# Mutating a nanobody against a Paracoccaceae Lrp/AsnC domain

The target was an Lrp/AsnC ligand binding domain-containing protein from Paracoccaceae.

Target sequence: MHCVFVQLRCEPGKTYDVADAIWEREIVSELYSTSGDYDLLMKIYVPDDADIGRFINEKLLDIPGISRSLTTLTFRAF

Starting nanobody, numbered sequentially rather than by an antibody scheme: QVQLQESGGGLVQAGGSLRVSCAASGRTISDYLTAWFRQAPGKEREFLAAMAFTGRTKYGDSVRGRFTISRDYAKNSVDLQLDGLRPEDTAVYYCAATEYVTSDLIEGEFAYWGQGTQVTVSS

Folding the sequences together gives this model.
């Protein structure tokens, strides 16, 4: 499993709905609300043999209310 | 940090009902992902129910349909209604909380714990 962080920008008023939909998908290790340019921060684990972009796309893209995402790959925790 | 205290445990006959309560102090309980676990002697802590800060709930398979998690803003508490109790429900019931939402509803994901309340179901 690879650890990946995803930040999500949500349409106005949609952040809680997006967070609930993410929780229903059962893919999130940690999910936070955040300030700044993005509204949500996710920590997820992606299978070693999966395409990370495709995995995120297939698990998230049909959730209404997401306007932007930023994926941050990790290599190893210290 | 949030401090959690469970109450409402006791002795009840099989088929009976009981309500356990988790009161929070120091912080507002609805700011957390909250959960109920239980632990019978010699067993690992078992997930029972969780409530996200949005009010969304999830239940463990062994208790779905019998237990109901709810929130009481006036008491700053998260409660678990235990219906249809069986002797195998005998355990210490623990309230837990963490500052983020997780799909991994296991003991290790929760940072804050109460001391537990004993529920004993007689045959």
């Amino acid at each position: 499993m690879h650890c990946v962080f995803v930040q999500l920008r949500c349409e106005p008023g949609k952040t809680y709905d997006v967070a609930d939909a993410i929780w229903e998908r059962e893919i999130v290790s940690e999910l936070y609300s955040t300030s700044g340019d993005y509204d949500l921060l996710m920590k997820i684990y992606v299978p070693d043999d999966a395409d990370i972009g495709r995995f995120i796309n297939e698990k998230l893209l049909d959730i209404p209310g997401i306007s932007r995402s930023l994926t941050t790959l990790t290599f190893r925790a210290f | 940090q949030v401090q959690l205290q469970e109450s409402g445990g006791g002795l009840v006959q099989a088929g009976g009902s009981l309500r356990v309560s988790c009161a929070a102090s120091g912080r507002t309980i609805s700011d957390y992902l909250t959960a109920w676990f239980r632990q019978a002697p010699g067993k690992e802590r078992e997930f029972l129910a969780a409530m996200a800060f949005t009010g969304r709930t999830k239940y463990g398979d062994s208790v779905r349909g019998r237990f109901t998690i709810s929130r009481d803003y006036a008491k700053n508490s998260v409660d678990l209604q235990l219906d249809g109790l069986r002797p195998e429900d005998t355990a210490v019931y623990y309230c837990a909380a963490t500052e983020y939402v997780t799909s991994d509803l296991i003991e290790g994901e929760f940072a804050y714990w109460g001391q537990g309340t004993q529920v004993t179901v007689s045959s």

All structures and binding effects here are model predictions, and experiments might show something different.

## Trial 1: T54N + R56N

T54N + R56N was expected to weaken binding relative to the starting design, the first baseline. Both binder residues sat in CDR2, facing a target helix. Thr54 had packed against the target's Tyr16 and Asp20 and hydrogen-bonded to Asp20, while Arg56 lay against Trp23 and formed a salt bridge with Glu24. The mutant could not be placed reliably. A short, neutral asparagine cannot replace that salt bridge, though either mutation could have been responsible.

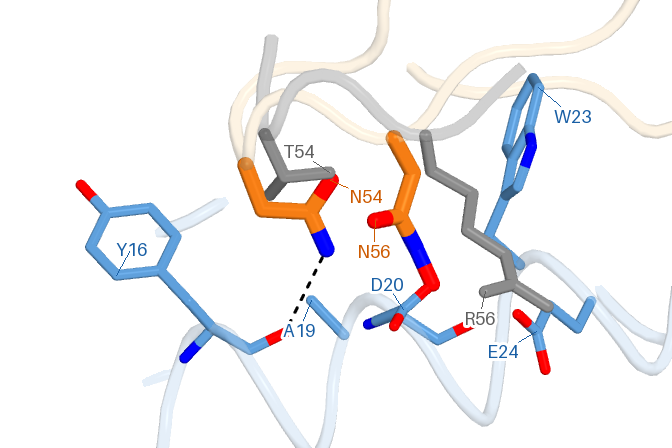
T54N + R56N near target Tyr16, Asp20, Trp23 and Glu24, with old side chains in gray, new ones in orange and target residues in blue. Each close-up shows one of several predicted models, with close polar atoms joined by dashes; the discussion ignores those that don't recur across predictions.

## Trial 2: A52M

If A52M were made in the starting design, binding would probably be compromised. The binder's Ala52, in CDR2, had rested against target Trp23. Methionine offers more hydrophobic surface to an indole ring, but this variant had no dependable binding mode, and the contacts did not explain why.

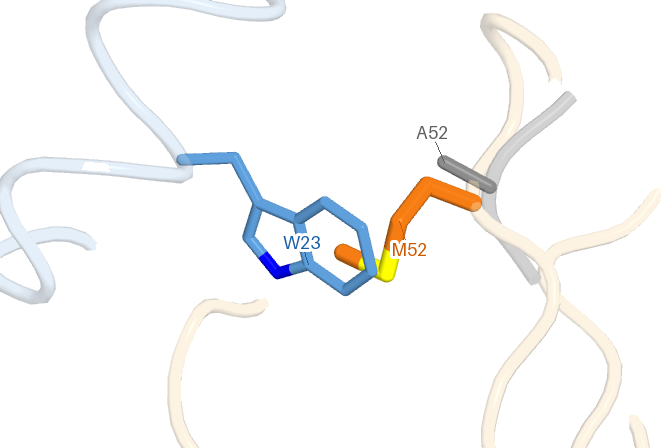
A52M beside target Trp23, with the variant laid onto the baseline's pose.

## Trial 3: S103H

Carrying S103H, the modelled complex appeared less stable than the baseline. Ser103, in the binder's CDR3, had nestled against Glu26 and Val28 in a target loop. Its hydroxyl bonded to the backbone of Ile27 and Val28, and its own backbone paired with that of Val28. With histidine, the placement became uncertain. Perhaps the rigid ring could not present its polar atoms at a suitable angle to that backbone.

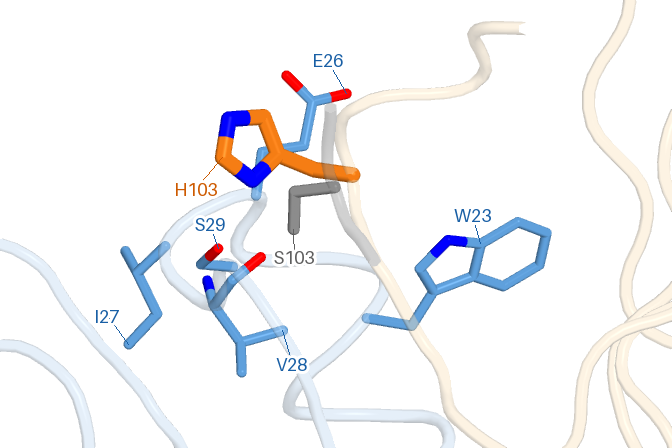
S103H with target Trp23, Glu26, Ile27, Val28 and Ser29.

## Trial 4: Y100V + S103A

Y100V + S103A was predicted to reduce binding. In CDR3, the binder's Tyr100 had covered Glu30 and Tyr32 on a target strand, and valine offers much less surface for that job. Alanine removed the hydroxyl that had tied binder position 103 to the target loop. No convincing complex emerged, and the two losses could not be separated.

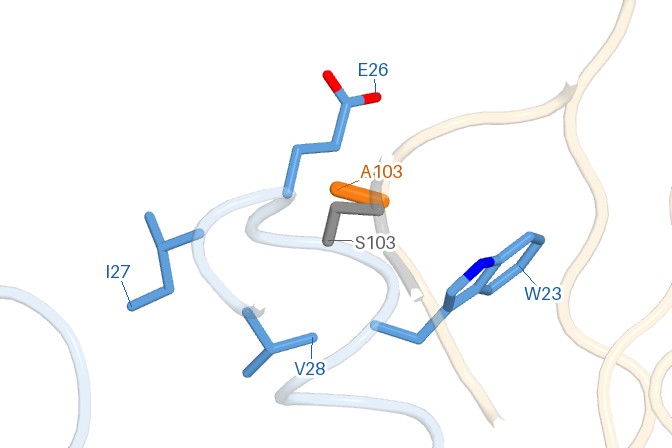
S103A with target Trp23, Glu26, Ile27 and Val28.

## Trial 5: K58L

With K58L, binding would probably suffer. The binder's Lys58, in CDR2, had packed on target Trp23, hydrogen-bonded to its backbone and formed a salt bridge with Glu26. The leucine variant found no trustworthy pose. Leucine keeps a greasy chain but has no amino group, which suggested that this acidic edge of the site needed more than packing.

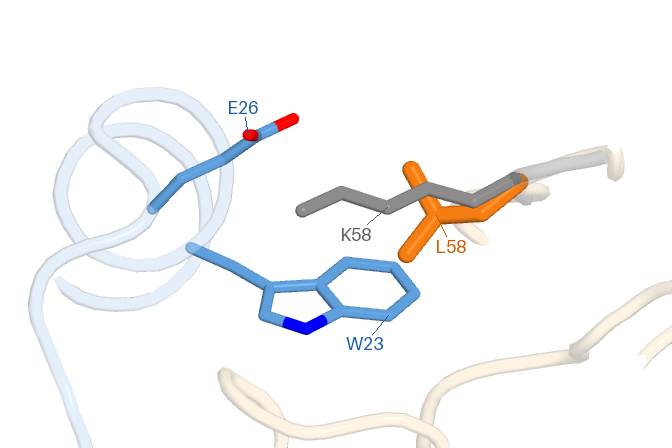
K58L near target Trp23 and Glu26, with the variant overlaid on the baseline's pose.

## Trial 6: E99D + S103T

The predicted complex carrying E99D + S103T looked less stable than the baseline. The binder's Glu99, in CDR3, had only grazed target Tyr32, and aspartate shortened it without changing its charge. Threonine kept a hydroxyl at binder position 103 but added a methyl branch that may have crowded the target loop. The arrangement of the two proteins was left unresolved, and neither mutation could be singled out.

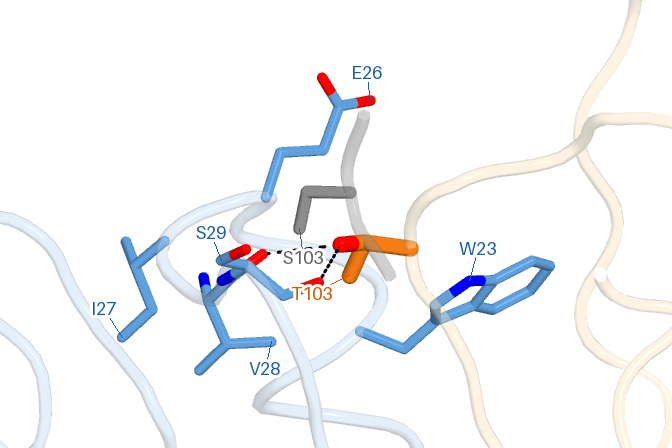
S103T alongside target Trp23, Glu26, Ile27, Val28 and Ser29.

## Trial 7: S103V

S103V was expected to weaken binding. Valine is branched like threonine but has no hydroxyl, so it could not reproduce the side-chain bonds from binder Ser103 to the backbone of target Ile27 and Val28. The variant did not settle into a credible pose. Extra hydrophobic surface was apparently a poor trade for those bonds.

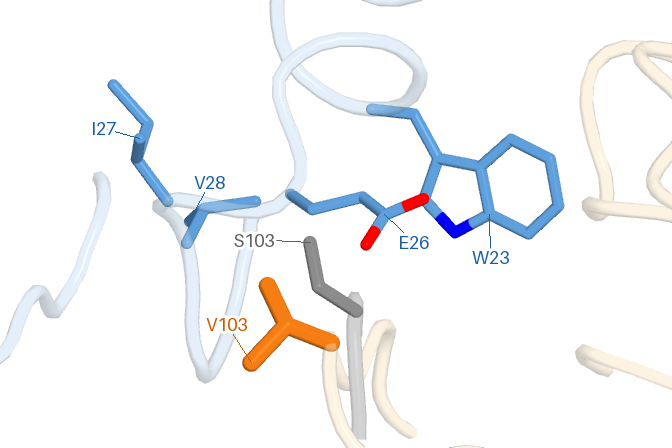
S103V next to target Trp23, Glu26, Ile27 and Val28.

## Trial 8: L105F

If L105F were made, binding would probably be impaired. Leu105, in CDR3, was among the binder residues surrounding target Trp23. Phenylalanine can pack well with tryptophan, but here the docking became unreliable. The wider, stiffer side chain may not have fitted the available space.

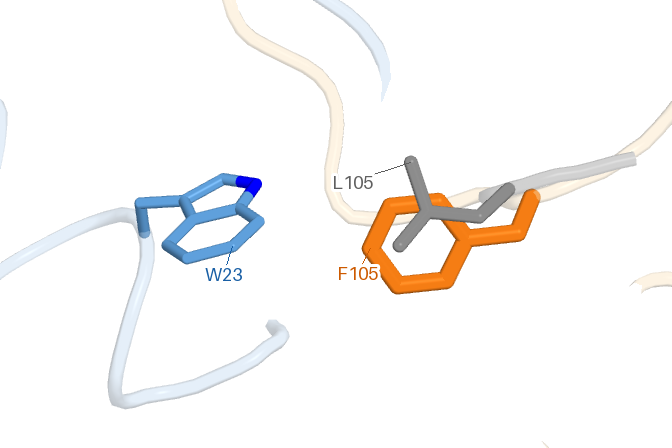
L105F beside target Trp23.

## Trial 9: A52H + Y100F

Carrying A52H + Y100F, the complex was predicted to be less stable than the baseline. Histidine put a polar ring where the binder's Ala52 had touched target Trp23. Phenylalanine kept the ring that binder Tyr100 had laid on target Glu30 and Tyr32, but dropped its hydroxyl. With no firm pose to inspect, the cost could not be assigned to either change.

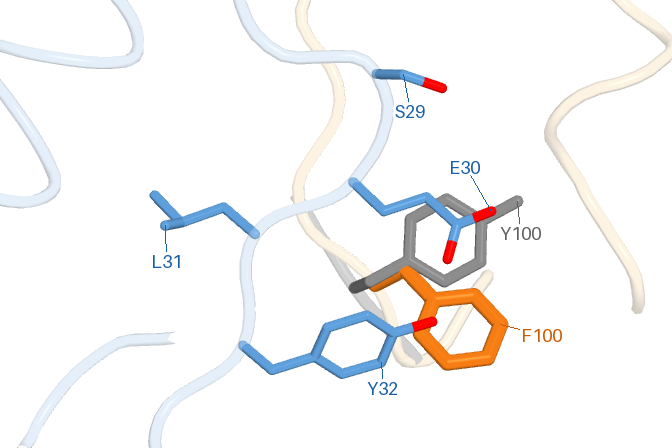
Y100F near target Ser29, Glu30, Leu31 and Tyr32, with the variant superposed on the baseline's pose.

## Trial 10: R56K + E109R

R56K + E109R was expected to improve binding. The binder's Lys56 kept arginine's packing on target Trp23 and Glu24 and its salt bridge with Glu24, and it also touched Asp20. In CDR3, the binder's Glu109 had sat close to target Glu30, pairing like charges. Arg109 instead formed a salt bridge with Glu30 and hydrogen-bonded to both the side chain and backbone of Ser29.

Turning repulsion into attraction was a plausible explanation, but neither mutation was tested alone. Both were carried into the new baseline.

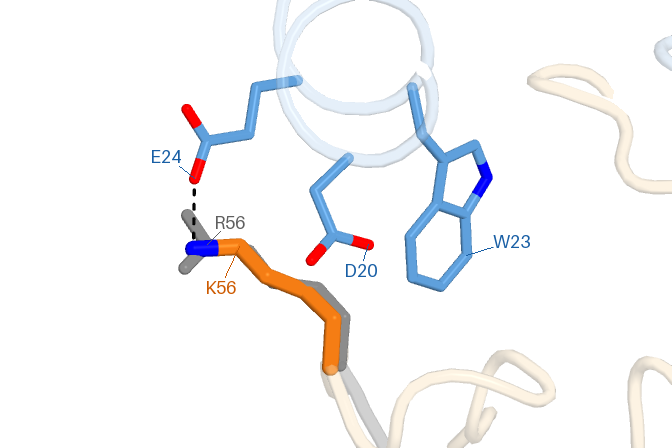
R56K with target Asp20, Trp23 and Glu24.

## Trial 11: S103N

With S103N added, binding would probably be stronger. The binder's Asn103 kept serine's bonds to the backbone of target Ile27 and Val28, including the backbone pairing with Val28. It also hydrogen-bonded to the backbone of Trp23 and the side chain of Glu26. An amide reaches further than a hydroxyl and both donates and accepts hydrogen bonds, which seemed to suit this loop.

There were costs: Asn103 did not pack on Val28, binder Lys58 lost its bond to the Trp23 backbone, and binder Leu105 no longer packed on Trp23. S103N still joined the baseline.

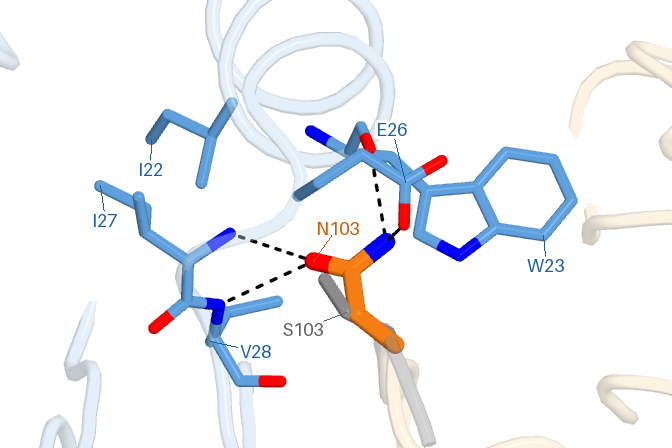
S103N among target Ile22, Trp23, Glu26, Ile27 and Val28.

## Trial 12: D104E

Carrying D104E, the modelled complex appeared about as stable as the baseline. The binder's Asp104, in CDR3, had only brushed target Val28 and Ser29, whereas the longer glutamate packed on Ser29 and hydrogen-bonded to it. Elsewhere, binder Phe53 met target Tyr16 and binder Asn103 packed on Val28. The added contacts brought no clear benefit, possibly because the new bond merely replaced one to water. Asp104 was retained.

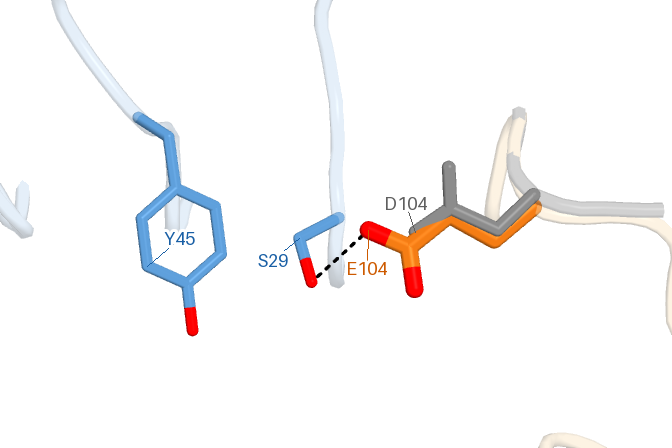
D104E with target Ser29 and Tyr45.

## Trial 13: Y100F + N103V

Y100F + N103V was predicted to weaken binding severely. Phenylalanine again removed the binder hydroxyl near target Glu30 and Tyr32. Valine removed the amide that had linked binder position 103 to target Trp23, Glu26, Ile27 and Val28. No reliable complex was found. Valine had already fared poorly alone in trial 7, making it the likelier cause, although Y100F may have contributed.

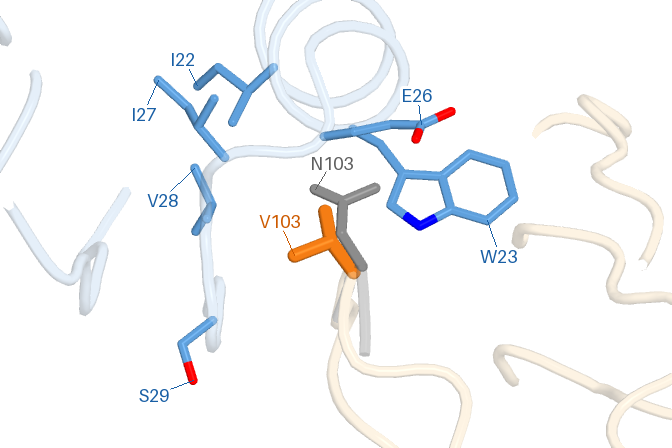
N103V near target Ile22, Trp23, Glu26, Ile27, Val28 and Ser29.

## Trial 14: T102N

If T102N were made, binding would probably be badly compromised. The binder's Thr102, in CDR3, had bonded to target Trp23 through its backbone and to the backbone of Ser29 through its hydroxyl. The asparagine variant could not be positioned with any certainty. Its polar group sits further out, so it may have overshot Ser29 or disturbed the local shape of CDR3.

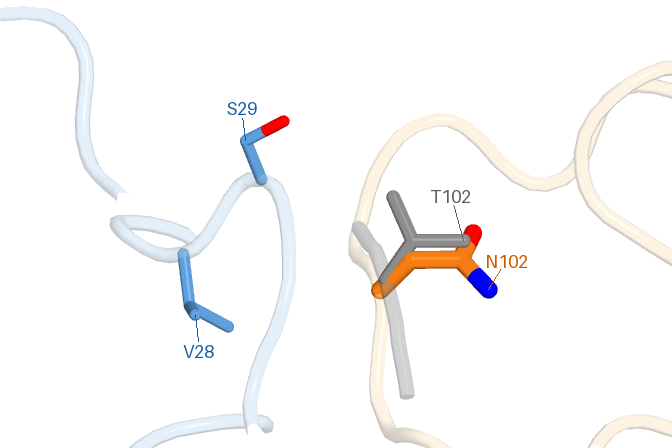
T102N beside target Val28 and Ser29.

## Trial 15: N103T

Carrying N103T, the predicted complex appeared far less stable than the baseline, and its geometry was poorly defined. Threonine probably could not span the target's Trp23, Glu26, Ile27 and Val28 as the binder's Asn103 had. Since serine had been workable here, short reach was unlikely to be the whole story. The branch that threonine shares with valine may also have been a poor fit.

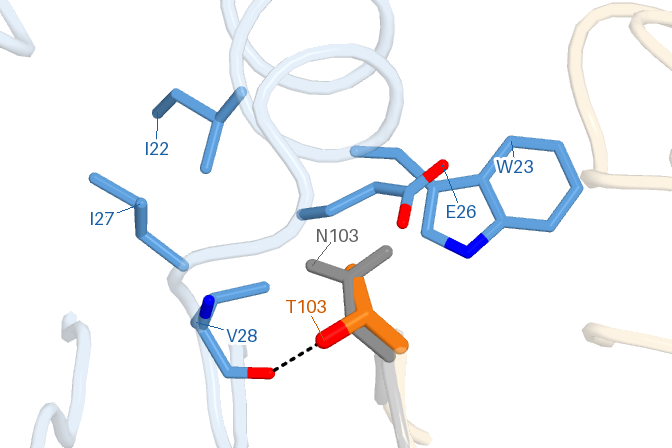
N103T with target Ile22, Trp23, Glu26, Ile27 and Val28.

## Trial 16: A52M

A52M, made this time on the updated baseline, was expected to strengthen binding. The binder's Met52 kept alanine's contact with target Trp23 and extended to Ala19 on the same helix, a nonpolar patch suited to a flexible hydrophobic chain. Binder Phe53 also gained packing on target Tyr16, and binder Asn103 on Val28.

The same mutation had been unfavorable in trial 2, before R56K, E109R and S103N were present. Those changes may have secured the interface enough for methionine to help, though the contacts did not establish that. A52M was carried forward.

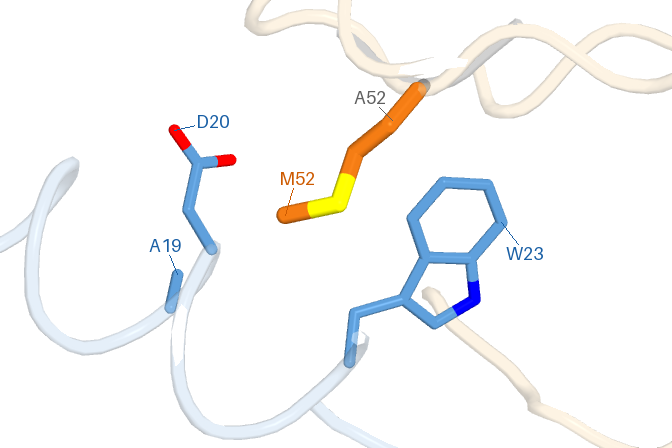
A52M against target Ala19, Asp20 and Trp23.

## Trial 17: A50Q + M52F

With A50Q + M52F, binding would probably be much weaker. The binder's Ala50, in CDR2, had packed on target Trp23, and Met52 on Ala19 and Trp23. Glutamine introduced a longer, polar side chain, while phenylalanine replaced a flexible chain with a rigid ring. No well-supported pose remained. Crowding around Trp23 was a reasonable guess, but either mutation could have caused it, and the baseline stood.

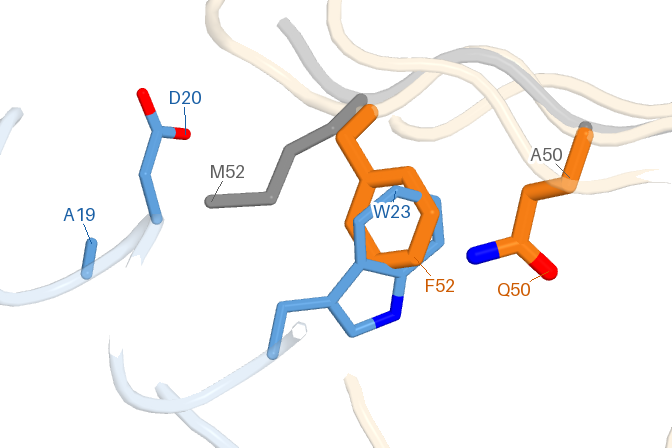
A50Q + M52F near target Ala19, Asp20 and Trp23, with the variant laid onto the baseline's pose.

## The best design and what this target wants

The best design came from trial 16 and carried A52M + R56K + S103N + E109R. It was predicted to bind far better than the starting nanobody, with moderate confidence in the modelled interface.

Final sequence: QVQLQESGGGLVQAGGSLRVSCAASGRTISDYLTAWFRQAPGKEREFLAAMMFTGKTKYGDSVRGRFTISRDYAKNSVDLQLDGLRPEDTAVYYCAATEYVTNDLIEGRFAYWGQGTQVTVSS

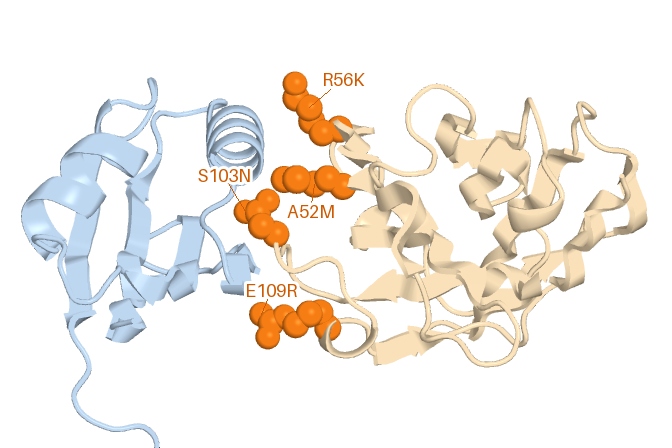
The whole final complex, with the target in pale blue, the binder in pale orange and the side chains that differ from the start as orange spheres.

The predictions favored a close wrap around target Trp23, with binder Leu33, Ala50, Met52 and Val101 supplying nonpolar packing. Methionine at 52 helped only once the other mutations were in place. Further along the helix, binder Phe53 and Thr54 covered target Tyr16, and Thr54 bonded to Asp20.

They also favored positive charge facing the target's acidic residues. In the final model, binder Lys58 formed salt bridges with target Glu24 and Glu26, and binder Arg109 paired with Glu30. Binder Lys56 packed on target Asp20 and Trp23, though it no longer bridged to Glu24.

Along the target's loop and strand, the preference was for precise hydrogen bonding. That meant threonine at binder position 102, asparagine ahead of serine at 103, and backbone pairing of binder Val101 and Asn103 with target Leu31 and Val28. Binder Tyr100 covered target Glu30 and Tyr32, although its replacements were never tested alone.

The predictions argued against branched side chains or histidine at binder position 103, asparagine at 102, leucine at 58 and phenylalanine at 105. On weaker evidence from paired mutations, they also discouraged rings at 52, glutamine at 50, a neutral residue at 56 and an acid facing target Glu30.